Scientist: The target is excisionase from Burkholderiales: MNTTSSKRTLPTHYVTVSIAAAITGLTEKAIRRKIEDGKWVEGREYRRSPDSGIFIDLRAYEKWVERVAVSK

The starting minibinder is: SIDSFDAIVGKFLLRRIRNFKDLIANDDDPDLVDEIEDNFINLKDGVKKLEKNYGDSPAIRKLVKRLKKLLKPLKREVKKRAARAAAQ

Modelled complex:
């Protein structure tokens, strides 16, 4: 059995909050705070599964960072 | 653009390593040693977690090997920086 909660049919760039933290350098708390504060939007930076929790879209995160950098 | 998982992850971690190298090269302030050590530990732990969760992928194993090679000299630089700060 695969240890990840993600199915093979999901795009490979969705990762758990733990893996997103490891890759981006953000803490898990910081990631969850962005979701709670509405800075990241369901269906954009993350998706929620009723039975497995939160998945972060790494491509959307990259675009989010680029928007902030461009906005001056 | 549509990138593979290893390409996306590699882009992020290589950028983090590049930024870390710039930090330690451009600022020898002894008050930053704790932050520099914490950043290095976070980078190292991120690479270990990537390996643990995705190490069955040949592409990820190759990426991890590259990242570990880049981190080795940075560990030495962090230790040298900490030793200089302790001597002051």
């Amino acid at each position: 059995m695969n240890t990840t909660s993600s199915k093979r049919t999901l795009p490979t760039h969705y990762v758990t909050v733990s893996i997103a933290a490891a890759i981006t350098g953000l803490t898990e708390k910081a990631i969850r705070r962005k979701i709670e504060d509405g800075k990241w939007v369901e269906g954009r930076e993350y998706r929620r599964s009723p039975d497995s929790g939160i998945f972060i879209d790494l491509r959307a995160y990259e675009k989010w960072v680029e928007r902030v950098a461009v906005s001056k | 653009s549509i990138d593979s998982f290893d390409a996306i992850v590699g882009k992020f971690l290589l950028r983090r390593i590049r930024n870390f190298k710039d930090l330690i090269a451009n600022d020898d302030d002894p008050d930053l040693v704790d932050e520099i050590e914490d950043n290095f530990i976070n980078l190292k732990d991120g690479v270990k977690k990537l390996e643990k969760n995705y190490g069955d992928s040949p592409a990820i194993r190759k990426l991890v090997k590259r990242l570990k090679k880049l981190l080795k000299p940075l560990k030495r630089e962090v230790k040298k920086r900490a030793a200089r700060a302790a001597a002051q």

Colleague: All structures and binding effects here are predicted from modelled interfaces, not measured.

Scientist: What happens with tyrosine in place of the binder's Phe12?

Colleague: It ranks lower. Phe12, in helix 1, lies against the target's Ile23, Tyr61 and Glu62. The tyrosine variant cannot be placed reliably, so I can only infer that its hydroxyl suits this largely nonpolar patch poorly.

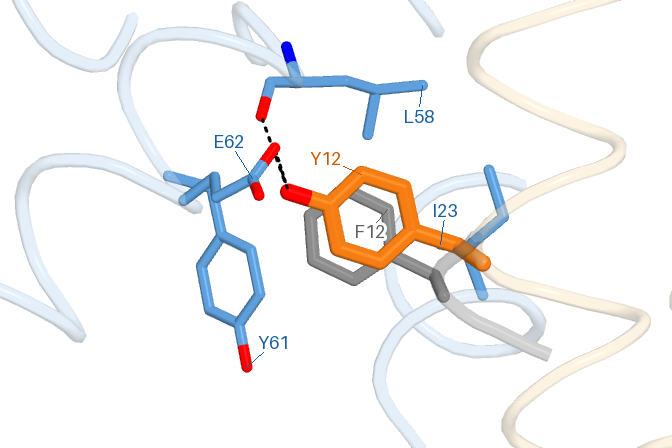
Tyrosine (orange) in place of Phe12 (gray), with target Ile23, Leu58, Tyr61 and Glu62 (blue). Throughout, dashed lines are the polar contacts of just the one model drawn; only those that persist from model to model count as bonds in the text.

Scientist: And tryptophan in place of both Val9 and Asn53?

Colleague: Predicted affinity decreases sharply. Val9 touches target Ile23, and Asn53, in helix 2, touches target Ile19. The new pose is uncertain. The large rings may not fit, but either mutation could be responsible.

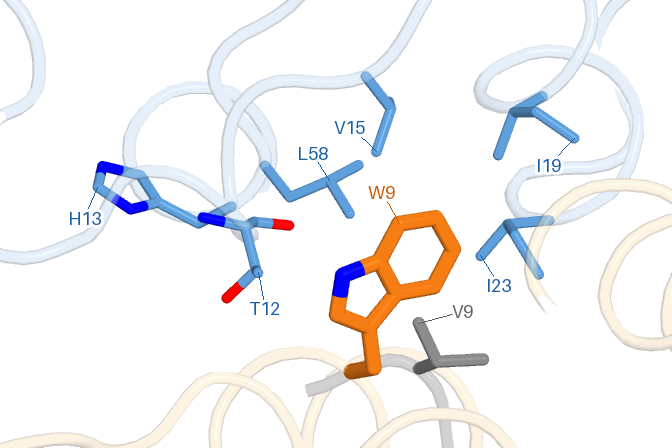
Tryptophan in place of Val9, near target Val15, Ile19, Ile23 and Leu58.

Scientist: What about leucine in place of Phe12?

Colleague: That ranks far higher and becomes the working design. Leucine keeps the contacts with target Ile23 and Tyr61 and trades Glu62 for Leu58, while binder Asp3 gains a backbone hydrogen bond with target Arg59. A smaller, branched side chain seems to fit this hydrophobic patch better than either aromatic ring.

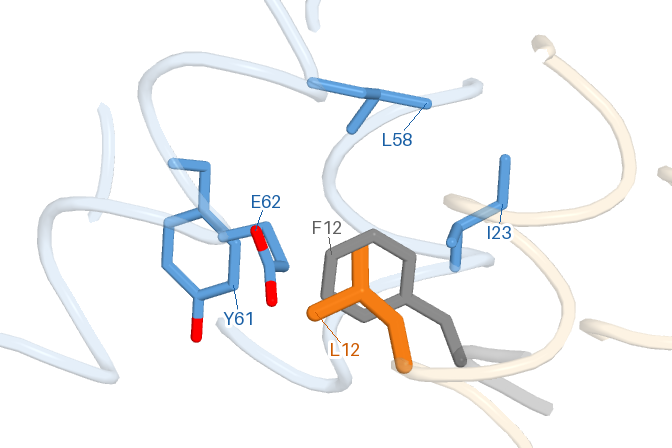
Leucine in place of Phe12, with target Ile23, Leu58, Tyr61 and Glu62.

Scientist: Next, leucine in place of Ile2 and lysine in place of Arg16?

Colleague: Together they are predicted to impair binding severely. Leu2 loses the hold that Ile2 has on target Arg59, and binder Asp3 loses its hydrogen bond there. Arg16 hydrogen-bonds to the target backbone at Ala22 and Ile23, whereas lysine bonds only to Ala22. This step cannot separate the mutations' effects.

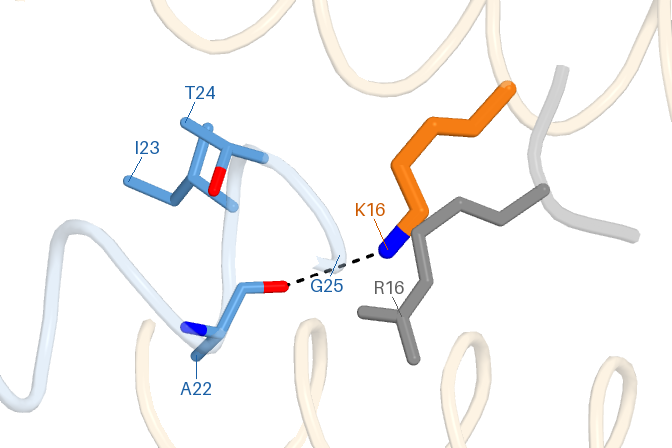
Lysine in place of Arg16, beside target Ala22, Ile23, Thr24 and Gly25.

Scientist: How about threonine in place of Ser4, with histidine in place of Ile8?

Colleague: By the model, that is much less likely to bind. Neither side chain at position 4 settles against the target. Ile8 touches target His13, Leu58 and Arg59, but histidine retains only Arg59, and the binder's Asp3 bond disappears. Poorer nonpolar packing is a plausible cause, though it is not isolated.

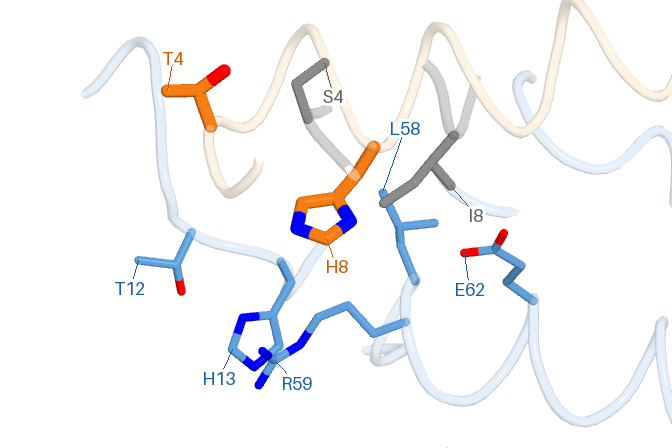
Histidine in place of Ile8 and threonine in place of Ser4, near target His13, Leu58 and Arg59.

Scientist: Leucine in place of Ile2 again, now with aspartate in place of Phe5?

Colleague: It ranks far lower. Phe5 rests on target Thr12, His13 and Val15. Aspartate gives up Val15, hydrogen-bonds to His13 and forms a salt bridge with target Arg59, which Leu2 again leaves. The new polar contacts apparently cannot make up for the lost packing, although both mutations may contribute.

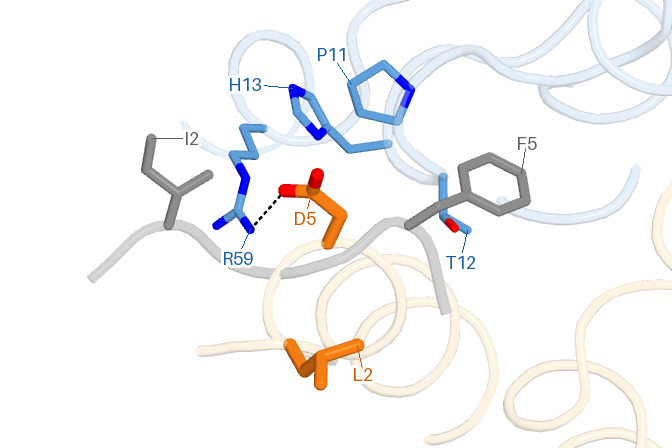
Aspartate in place of Phe5 and leucine in place of Ile2, with the old binder overlaid on the new pose, near target Pro11, Thr12, His13 and Arg59.

Scientist: What do glutamate in place of Ile2 and methionine in place of Arg15 do?

Colleague: The pair is predicted to be neutral and is not kept. Position 15 swaps a salt bridge with target Glu66 for nonpolar contact with Val65. Position 2 lets go of target Arg59, but binder Asp3 gains a salt bridge to it. These exchanges may balance out.

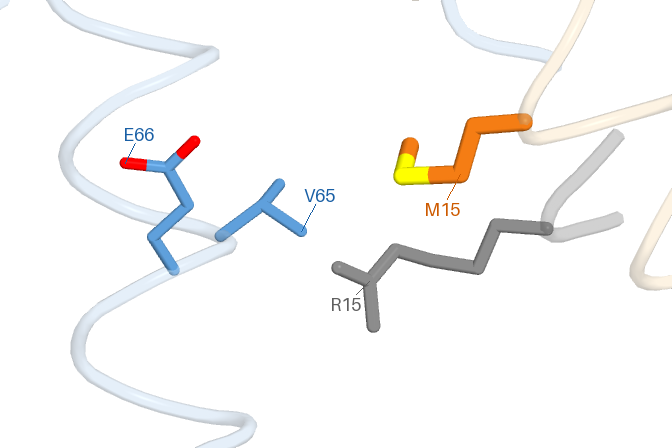
Methionine in place of Arg15, with target Val65 and Glu66.

Scientist: And lysine in place of Arg16 alone?

Colleague: That is predicted to be strongly deleterious. Lysine still bonds to the backbone of target Ile23 and touches Thr24, but loses Ala22 and Gly25. The binder's Asp3 bond goes too. Since the charge is unchanged, arginine's broad guanidinium group probably matters because it can span neighboring backbone carbonyls.

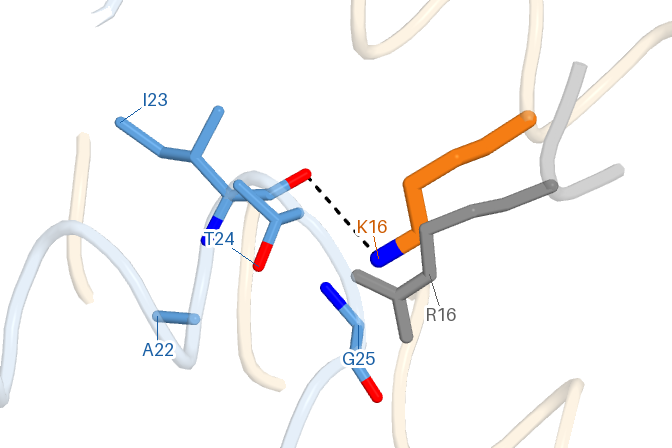
Lysine in place of Arg16, with target Ala22 through Gly25.

Scientist: What about lysine in place of Phe5?

Colleague: Predicted affinity falls steeply, and no dependable pose emerges. With both aspartate and lysine faring badly, I infer that the target surface at Thr12, His13 and Val15 prefers a nonpolar group to either charge.

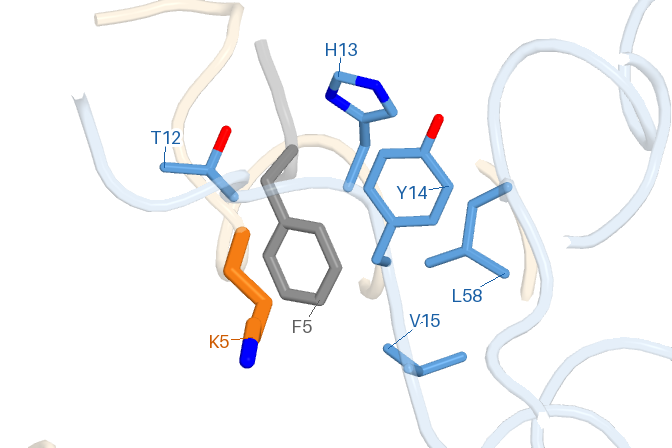
Lysine in place of Phe5, near target Thr12, His13, Val15 and Leu58.

Scientist: Proline in place of Ile2, together with lysine in place of Asn39?

Colleague: This step is predicted to improve binding, so both join the working design. Neither Pro2, in the opening loop, nor Lys39, in helix 2, holds a lasting target contact. Binder Asp3 exchanges its backbone bond with target Arg59 for a salt bridge, and binder Lys49 gains contact with target Ile19. The benefit may be indirect, and neither mutation can take sole credit.

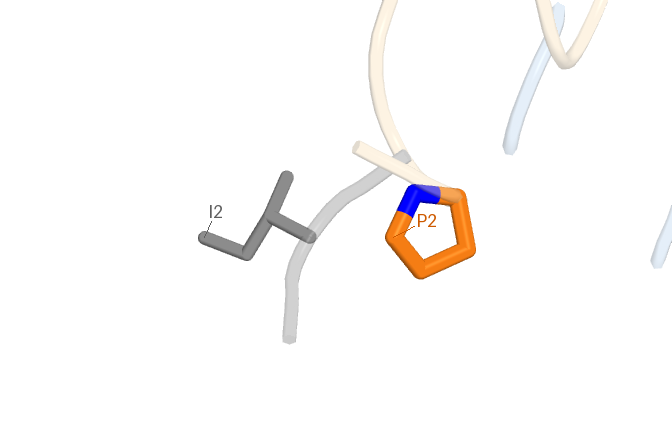
Proline in place of Ile2, with the old binder overlaid on the new pose and no target residue close enough to draw.

Scientist: How does arginine in place of Lys11 fare?

Colleague: Predicted affinity increases, and the mutation is carried forward. Lys11 merely rests against target Glu62, whereas arginine forms a salt bridge with it. Its longer reach from helix 1 probably makes the carboxylate easier to engage.

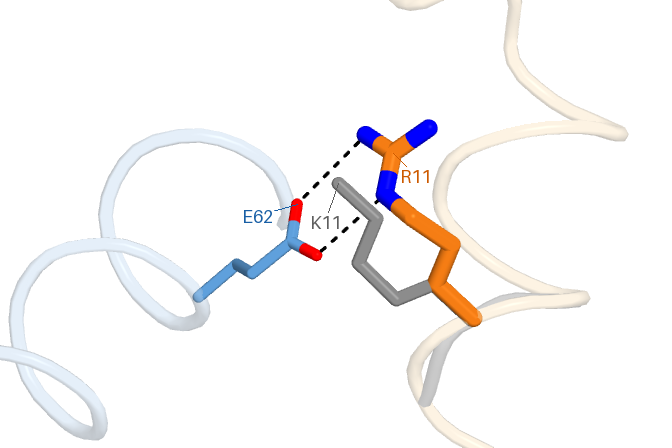
Arginine in place of Lys11, with target Glu62.

Scientist: Isoleucine in place of Leu50?

Colleague: The ranking is about the same, so leucine stays. Both isomers reach from helix 2 to target Ile23, which seems to tolerate either shape. Binder Phe5 picks up target Leu58 without evident benefit.

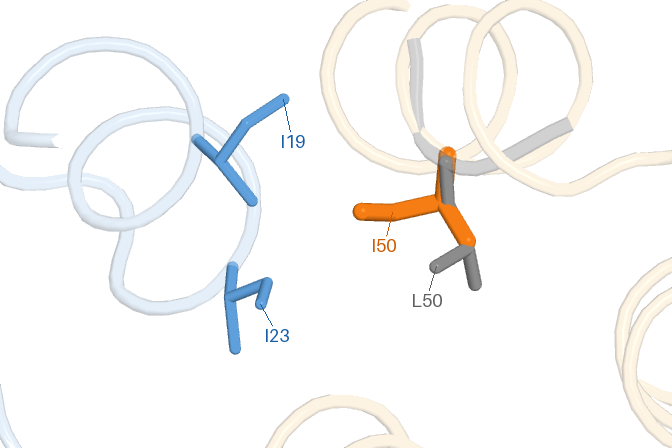
Isoleucine in place of Leu50, near target Ile19 and Ile23.

Scientist: And valine in place of Leu32?

Colleague: Predicted binding is essentially unchanged, and Leu32 remains. Neither residue at this helix 2 position engages the target consistently. Binder Phe5 loses touch with target Thr12 at no apparent cost.

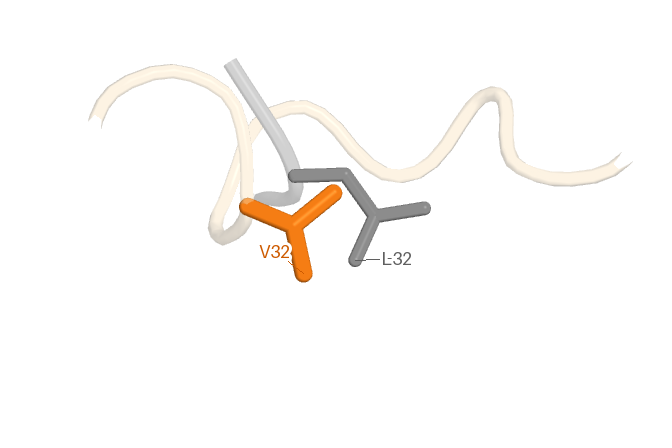
Valine in place of Leu32, with no target residue close enough to draw.

Scientist: What does tyrosine in place of Ile8 do?

Colleague: It makes the design far less likely to bind, by the model. Tyrosine keeps target Arg59 and adds His13 and Glu62, but loses Leu58. Binder Asp3 also parts from target Arg59, and binder Leu12 from target Glu62. Like histidine, this ring misses Leu58, suggesting that the site suits a compact aliphatic group.

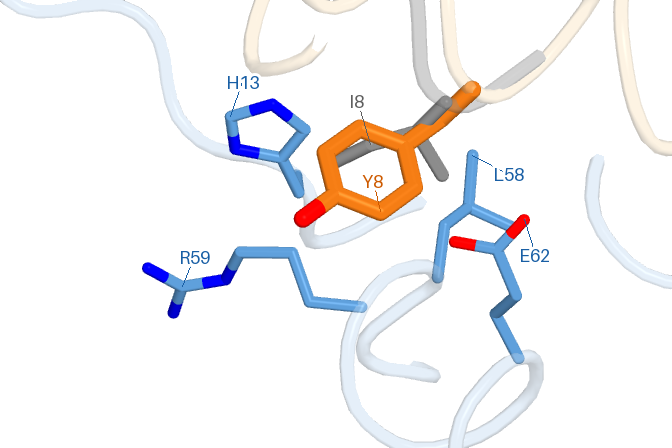
Tyrosine in place of Ile8, with target His13, Leu58, Arg59 and Glu62.

Scientist: What about lysine in place of Arg11, with tryptophan in place of Arg16?

Colleague: That ranks far below the working design. Lys11 manages a salt bridge with target Glu62 here. Tryptophan bonds to the backbone of target Ile23 but not Ala22, and binder Lys49 loses its packing against target Ile19 and Ala22. I suspect position 16, but the reversal at 11 may also contribute.

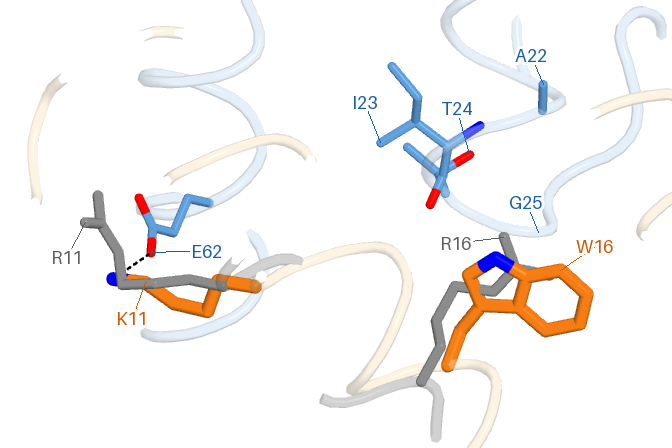
Tryptophan in place of Arg16 and lysine in place of Arg11, with target Ala22 through Gly25 and Glu62.

Scientist: Isoleucine in place of both Arg16 and Asn53?

Colleague: A large decrease in affinity is predicted. Ile53 touches target Ile19, as asparagine does. Ile16 still meets target Thr24, but its side chain cannot donate hydrogen bonds, and those to the target backbone vanish. That is the likelier cause, though the mutations come together and binder Leu12 also loses target Leu58.

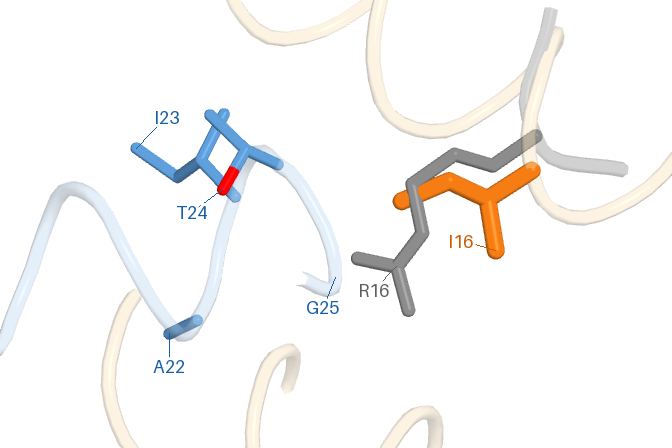
Isoleucine in place of Arg16, beside target Ala22 through Gly25.

Scientist: And valine in place of Ile8, with phenylalanine in place of Tyr54?

Colleague: The model finds it about equally likely to bind, so neither is kept. Valine preserves contact with target Leu58 and Arg59 and adds His13, while phenylalanine stays against target Ile19. A smaller branched residue and a missing hydroxyl seem tolerable, at least together.

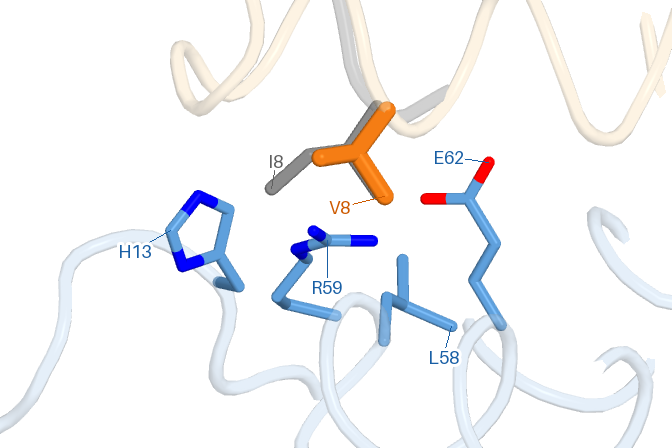
Valine in place of Ile8, with target His13, Leu58, Arg59 and Glu62.

Scientist: Which design ranks highest overall?

Colleague: The one carrying Pro2, Arg11, Leu12 and Lys39. It ranks far above the start, and its interface is predicted with confidence: SPDSFDAIVGRLLLRRIRNFKDLIANDDDPDLVDEIEDKFINLKDGVKKLEKNYGDSPAIRKLVKRLKKLLKPLKREVKKRAARAAAQ

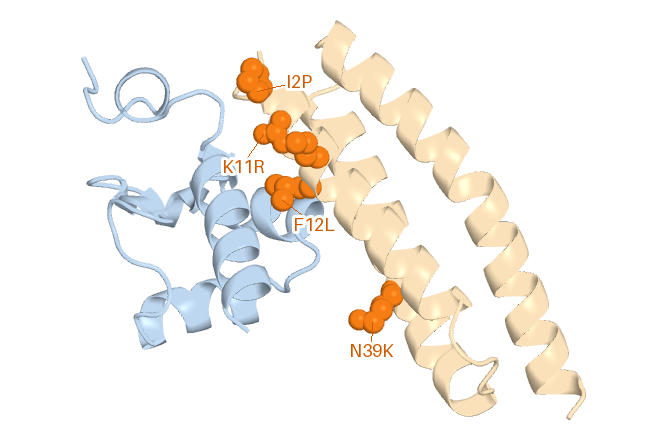
The whole final complex, with the target pale blue, the binder pale orange and side chains that differ from the start as orange spheres.

Scientist: So what does this target want from a binder?

Colleague: The predictions favor a nonpolar face on helix 1: phenylalanine at 5 against target Thr12 and Val15, a compact branched residue at 8 against Leu58 and Arg59, and leucine at 12 among Ile23, Leu58 and Tyr61. Binder Val9, Leu13 and Leu50 also cover target Ile23, while binder Lys49, Asn53 and Tyr54 cover target Ile19.

Around that face, they favor arginine at 16 to bond with the target backbone at Ala22 and Ile23, and arginine at 11 to pair with target Glu62. Binder Asp3 adds a salt bridge to target Arg59. They argue against charge at 5, rings at 8 or 12, paired tryptophans at 9 and 53, and replacing Arg16, even with lysine.